Biochemist: A tryptophan on a beta strand sits at the heart of this site on the autoproteolytic subunit of translesion error-prone DNA polymerase V, from Zooshikellaceae.

The target sequence is: MDIESISPAKVIDTNELQTSPLYEYQVPAGFPSPATDFAASEVNLHDYLVKHQAATFFVRAKGDSMIDGRIQSDDLLVVDRSLEAKSGNIVIAALDGDLTVKQLKIKGARSWLVPMNPKFSPIELKEQDCMIWGVVVYIIHKSYP

The starting binder, a helical miniprotein of 63 residues, is: SEIVESYRKMLKRAIGNKKLFDAAMAAIMQAIFENPDLSREMIRLGTEAMREEKAARRRRRRQ

Structure prediction before any mutation:
Amino acid sequence: MDIESISPAKVIDTNELQTSPLYEYQVPAGFPSPATDFAASEVNLHDYLVKHQAATFFVRAKGDSMIDGRIQSDDLLVVDRSLEAKSGNIVIAALDGDLTVKQLKIKGARSWLVPMNPKFSPIELKEQDCMIWGVVVYIIHKSYP
Amino acid sequence: SEIVESYRKMLKRAIGNKKLFDAAMAAIMQAIFENPDLSREMIRLGTEAMREEKAARRRRRRQ
């Protein structure tokens, strides 16, 4: 009953009109061959980024907790809840009532949420108030202001 | 609040049904950003629901 009062996401069926060319470099770095170095195909960016639509969401990164990592404030994160997080993965985790971006480290039966900023300490995943929500599969950084 | 209780009921109904659970979690994510004053409560609801769903999946596998 209450689920029916919340509007479901609508499906958009015009994806083929929203593609752009993707050029792929086919030769190892150093000495490109002009005739055979490129392949062109069509890409819909949403389909490229999103493999499990029902379990995928977008989050904008805020703050400094990942400054020394590959995530900057205002980066767009593509997060997949359906993936099992592995050691080394960047994850969205619930910690003390907030969502945060950390790197997961696993050693034996123990796990930690590791910040990439040396100002902050690792947090062990041993309490019921810590939970991994999903794995960050893409980090999109806008380089042009 | 009435909003938080509505989401709690939605999540409870979705436990054990992957399609409904994924839809309910998507609604929770949207609610977190649309209702800043309620975001902490919404995060706690989603976290508890994920734990319950994980436990429910383990019970089904053991049967």

How do they meet?

Structural biologist: The structures and changes in binding discussed here are all predictions, not measurements. Binder Met25, Ile28, Met29 and Ile32 on helix 2 gather around target Trp133, joined by Thr47 and Met50 on helix 3. Binder Asp22 forms a salt bridge with target Arg81, as does binder Arg40 with target Asp98.

Biochemist: What does the replacement M50Q do on helix 3?

Structural biologist: Predicted binding is about the same, so the starting design stays. The methionine lies against target Met131 and Trp133, while glutamine, similar in length but polar, keeps only Met131. Binder Phe33 also picks up target Glu4.

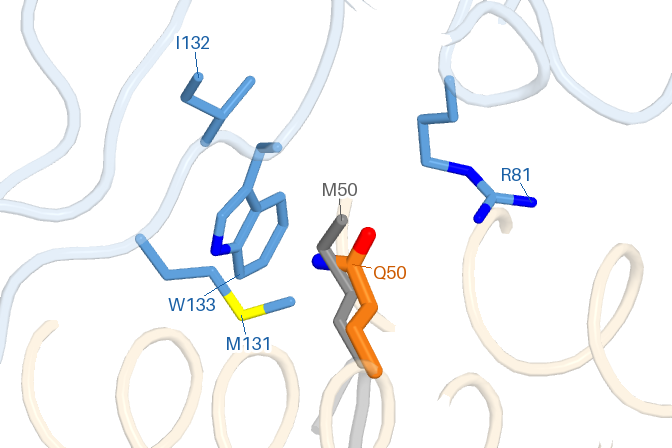
M50Q is shown with the old side chain in gray, the new one in orange, and target Arg81, Met131, Ile132 and Trp133 in blue. Throughout, dashed lines are the polar contacts of just the one model drawn; the text follows the consensus of the predictions, so the two can differ.

Biochemist: What about K12E on helix 1 with I28L on helix 2?

Structural biologist: That design is predicted to bind no better or worse, and neither replacement is kept. Binder position 12 has no lasting target contact with either charge. At 28, isoleucine rests on target Trp133, whereas the differently branched leucine only grazes it.

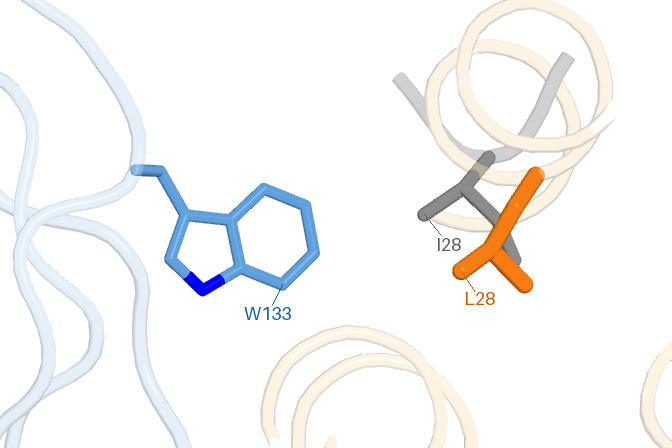
I28L is shown beside target Trp133.

Biochemist: And an aromatic ring on helix 3, M50Y?

Structural biologist: It is predicted to bind worse and is dropped. Tyrosine keeps target Met131 but loses Trp133, while binder Asp22 gains a backbone hydrogen bond with target Arg81. Glutamine loses the same tryptophan contact without penalty, so the likelier problem is fitting a broad, rigid ring here.

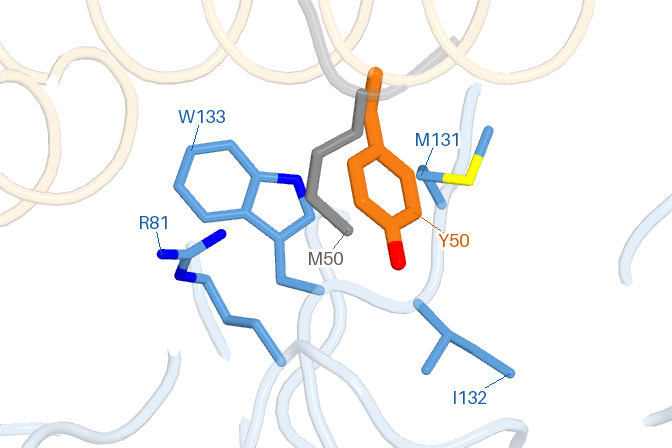
M50Y is shown with target Arg81, Met131, Ile132 and Trp133.

Biochemist: How do S6A on helix 1 and R40K on helix 3 fare?

Structural biologist: They leave predicted binding essentially unchanged, and the starting design stands. Binder position 6 stays off the interface. Lysine at 40 still touches target Gly97 but, despite its positive charge, loses arginine's salt bridge to Asp98 and hydrogen bond to the Asp96 backbone. Those polar links appear dispensable.

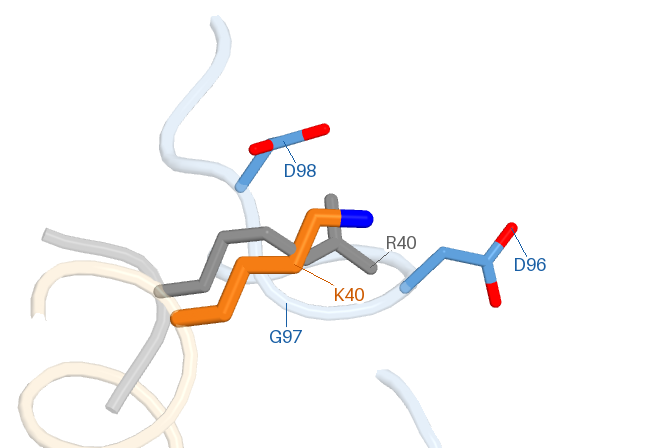
R40K is shown with target Asp96, Gly97 and Asp98.

Biochemist: What if D22N removes a charge from helix 2?

Structural biologist: The prediction hardly moves, so aspartate stays. Asparagine still lies against target Ala54 and exchanges the salt bridge with Arg81 for hydrogen bonds, which may compensate. Binder Arg51 also gains a salt bridge to target Asp129.

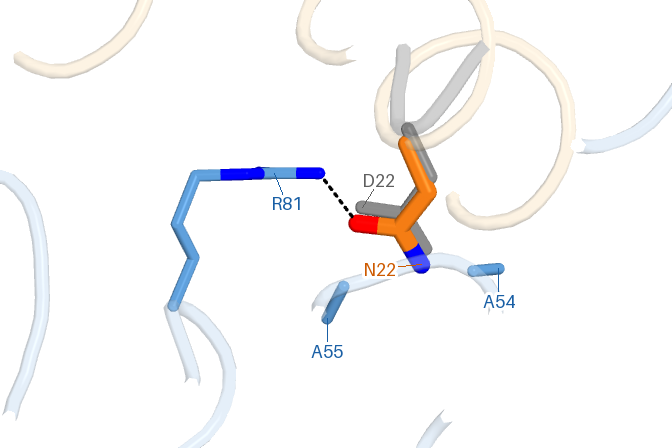
D22N is shown with target Ala54, Ala55 and Arg81.

Biochemist: What comes of pairing A26V on helix 2 with M50Q?

Structural biologist: This design is predicted to bind better and becomes the best design so far. Binder Ala26 has no stable contact, but the larger valine reaches a nonpolar patch at target Ala55 and Phe57. Binder Gln50 gives up methionine's packing on target Met131 and Trp133, sits against Cys130, and hydrogen bonds to Arg81 and the backbones of Cys130 and Ile132. An amide suits that setting because it both donates and accepts hydrogen bonds.

Elsewhere, binder Asp22 shifts from target Ala54 to Ala55, binder Arg51 pairs with target Glu127, and binder Lys18 nears the like-charged target Arg81. Binder Thr47 loses target Met131 and its hydrogen bond to Trp133. Since M50Q alone makes little difference, valine seems to matter, but whether it needs the glutamine is unresolved.

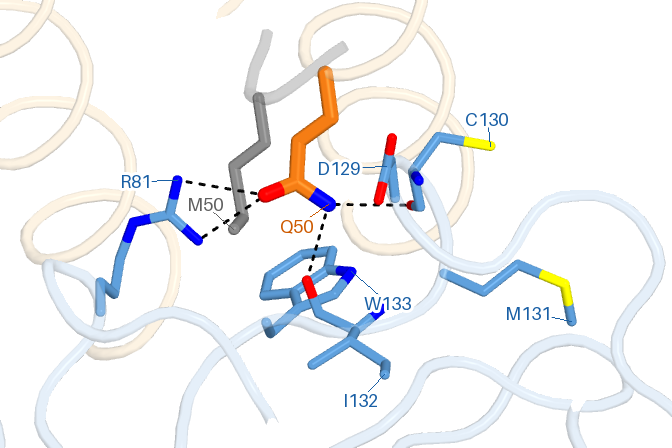
M50Q is shown with target Arg81 and the stretch from Asp129 to Trp133.

Biochemist: With both carried forward, what does V26M do?

Structural biologist: It is predicted to bind about as well, and valine remains. Methionine covers the same target Ala55 and Phe57, suggesting that this patch accepts different hydrophobic shapes. Binder Thr47 regains its hydrogen bond to target Trp133, while binder Asp22 leaves target Ala55.

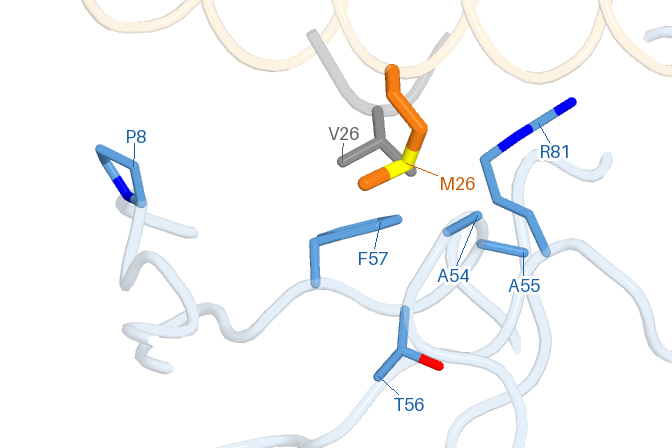
V26M is shown with target residues including Ala55, Phe57 and Arg81.

Biochemist: And trimming a helix 2 side chain with I32V?

Structural biologist: No real change in binding is predicted, so isoleucine stays. One carbon shorter, valine no longer reaches target Trp133, while binder Phe33 gains target Ile6. Either the lost contact matters little or the new one offsets it.

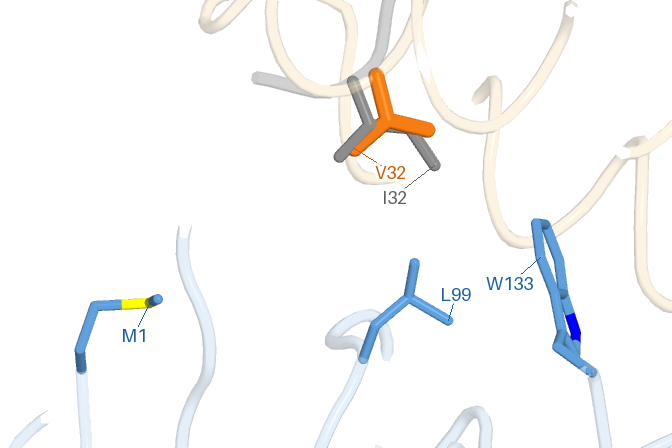
I32V is shown with target Met1, Leu99 and Trp133.

Biochemist: What about Q30V, on the same helix?

Structural biologist: Predicted binding is level with the best design so far, which stands. Glutamine has no persistent partner, whereas valine meets target Ser7 and Pro8. However, binder Ile28, Met29 and Arg40 lose their packing against target Trp133, Leu99 and Gly97, respectively, so contact seems merely redistributed.

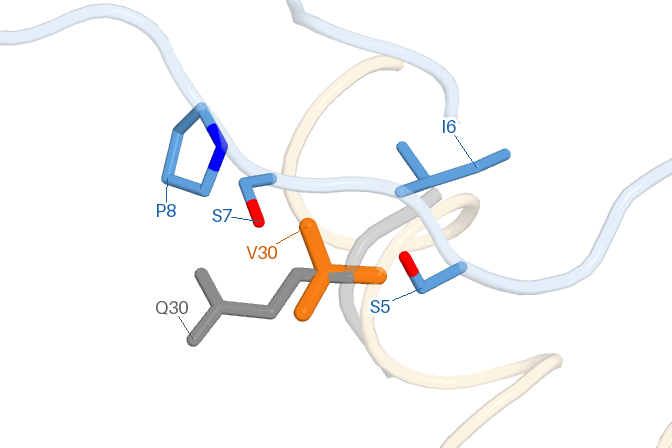
Q30V is shown with target Ser5, Ile6, Ser7 and Pro8.

Biochemist: How does M25Y on helix 2 turn out?

Structural biologist: The design is predicted to bind far worse and is discarded. Like methionine, tyrosine lies against target Arg81 and Trp133, and it even adds a hydrogen bond to the tryptophan, which binder Ile43 now touches too. The contacts do not explain the drop. Possibly a flexible methionine fits between those large side chains in a way a ring cannot.

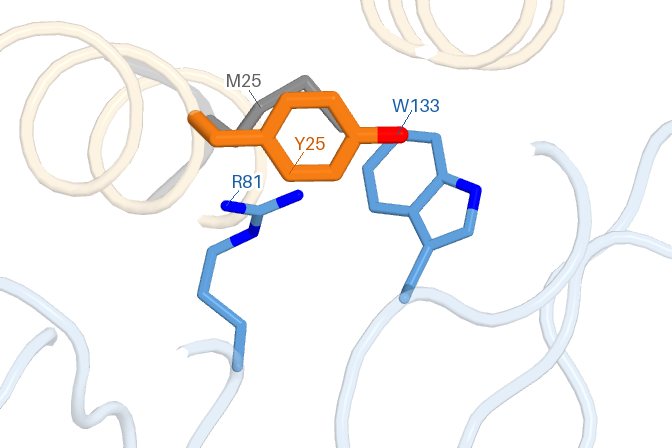
M25Y is shown with target Arg81 and Trp133.

Biochemist: And M29V, one helical turn along?

Structural biologist: Better binding is predicted, making this the best design so far. Valine keeps methionine's contacts with target Phe57 and Trp133 but gives up Leu99. Binder Phe33 gains target Ile6, and binder Thr47 recovers its hydrogen bond to target Trp133. A compact side chain may let the helices settle more snugly, though each of those gains also appears in an earlier design without benefit.

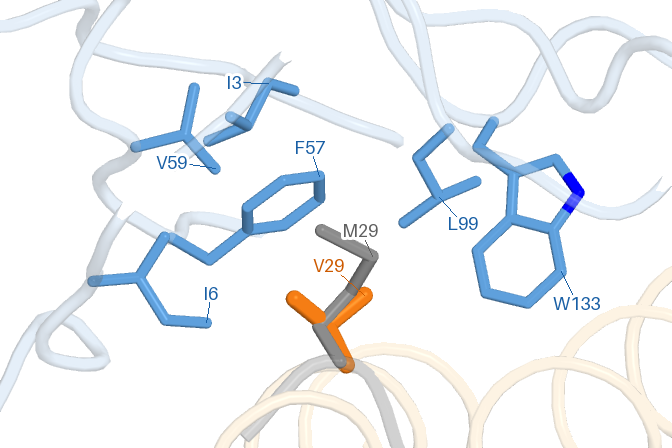
M29V is shown with target residues including Ile6, Phe57, Leu99 and Trp133.

Biochemist: With binder Val29 in place, what does D22N do?

Structural biologist: Again predicted binding is much the same, and the replacement is not kept. Asparagine stays on target Ala55, and packing and a hydrogen bond replace the salt bridge with Arg81. Binder Lys18 no longer sits near that arginine, so any relief of repulsion brings no net gain.

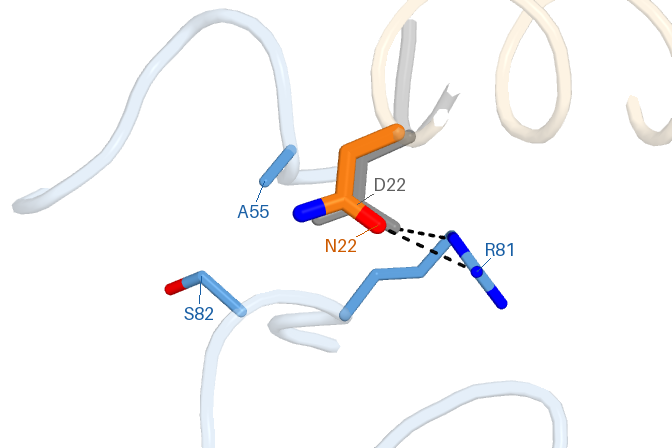
D22N is shown with target Ala55, Arg81 and Ser82.

Biochemist: What if D22N comes with R60Q, near the end of helix 3?

Structural biologist: The pair is predicted to bind comparably, and neither is adopted. Binder Asn22 again hydrogen bonds to target Arg81 in place of the salt bridge, and neither residue at binder position 60 engages the target. Binder Phe33 loses target Ile6 at no evident cost.

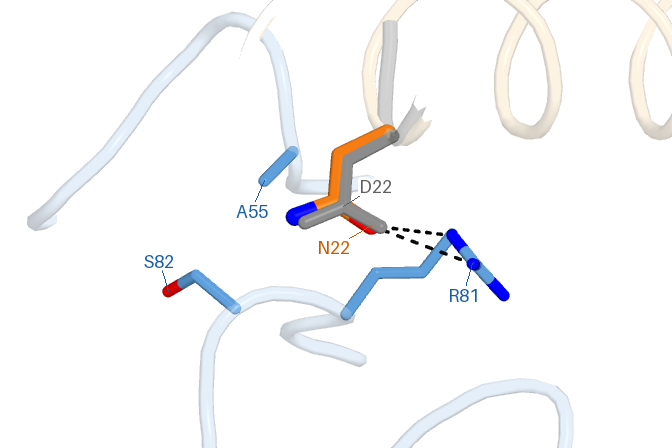
D22N is shown with target Ala55, Arg81 and Ser82, with the old binder overlaid on the new pose.

Biochemist: How about F33Y on helix 2 with S39Y on helix 3?

Structural biologist: Together they are predicted to bind worse, so both are dropped. Binder Phe33 rests on hydrophobic target Ile6 and Val59, while the more polar tyrosine moves to Ser7 and Pro8. At binder position 39, serine has no regular partner, but tyrosine lies against target Asp98 and hydrogen bonds to it and the Leu99 backbone.

Among other shifts, binder Ile32 loses target Trp133, binder Thr47 loses target Cys130, and binder Arg40 loses its bond to the target Asp96 backbone. The rings may displace the binder, but neither can be blamed alone.

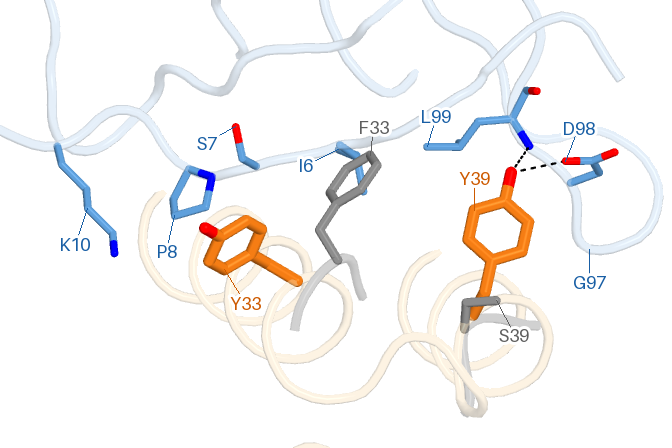
F33Y and S39Y are shown with target residues including Ile6, Ser7, Pro8, Asp98 and Leu99, with the old binder overlaid on the new pose.

Biochemist: And D22N combined with F33G?

Structural biologist: Predicted binding holds about steady, and the best design so far stays. Binder Asn22 again trades the salt bridge for a hydrogen bond to target Arg81. Glycine loses target Val59 and only brushes Ile6. Binder Val26 moves from target Phe57 to Pro8, while binder Val29 and Ile43 gain target Ser7 and Trp133, respectively, perhaps making up for the missing ring.

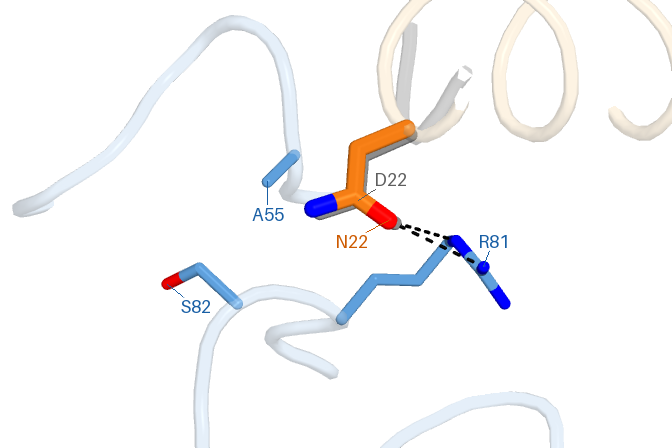
D22N is shown beside target Ala55, Arg81 and Ser82.

Biochemist: What does A56V do, late in helix 3?

Structural biologist: It makes no appreciable difference to predicted binding and is not kept. Neither alanine nor valine holds a target contact, so the added bulk presumably has nothing to rest against.

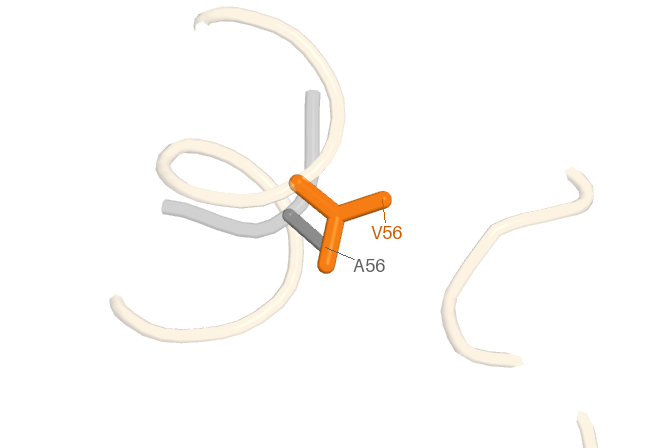
A56V is shown with no target residue close enough to be drawn.

Biochemist: Which design is best overall?

Structural biologist: The one carrying A26V, M29V and M50Q. It is predicted to bind far better than the start, and its interface is modelled with confidence.

Its sequence is: SEIVESYRKMLKRAIGNKKLFDAAMVAIVQAIFENPDLSREMIRLGTEAQREEKAARRRRRRQ

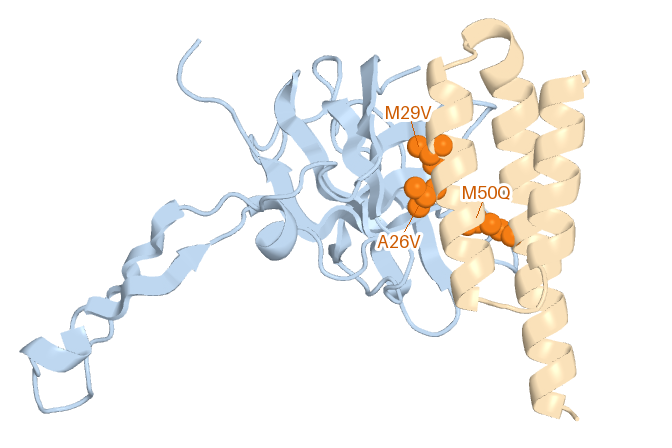
The final complex is shown with the target in pale blue, the binder in pale orange, and side chains that differ from the start as orange spheres.

Biochemist: So what does this target want from a binder?

Structural biologist: The predictions favor a hydrophobic helix 2 face over target Trp133 and Phe57. On the binder, that means flexible methionine at 25, valine or methionine at 26, and compact valine at 29, flanked by the more tolerant positions 28, 32 and 33. On helix 3, binder Ile43 covers target Gly97 to Leu99, and binder Thr47 hydrogen bonds to target Trp133. In the company of binder Val26, glutamine at 50 links target Arg81 with the backbone of Cys130 and Ile132.

The salt bridges from binder positions 22 and 40 appear negotiable, with asparagine and lysine, respectively, doing about as well. The predictions disfavor tyrosine at 25 most strongly, and also at 50 or at 33 and 39 together. Here a close fit seems to count for more than extra bulk, even bulk that brings new hydrogen bonds.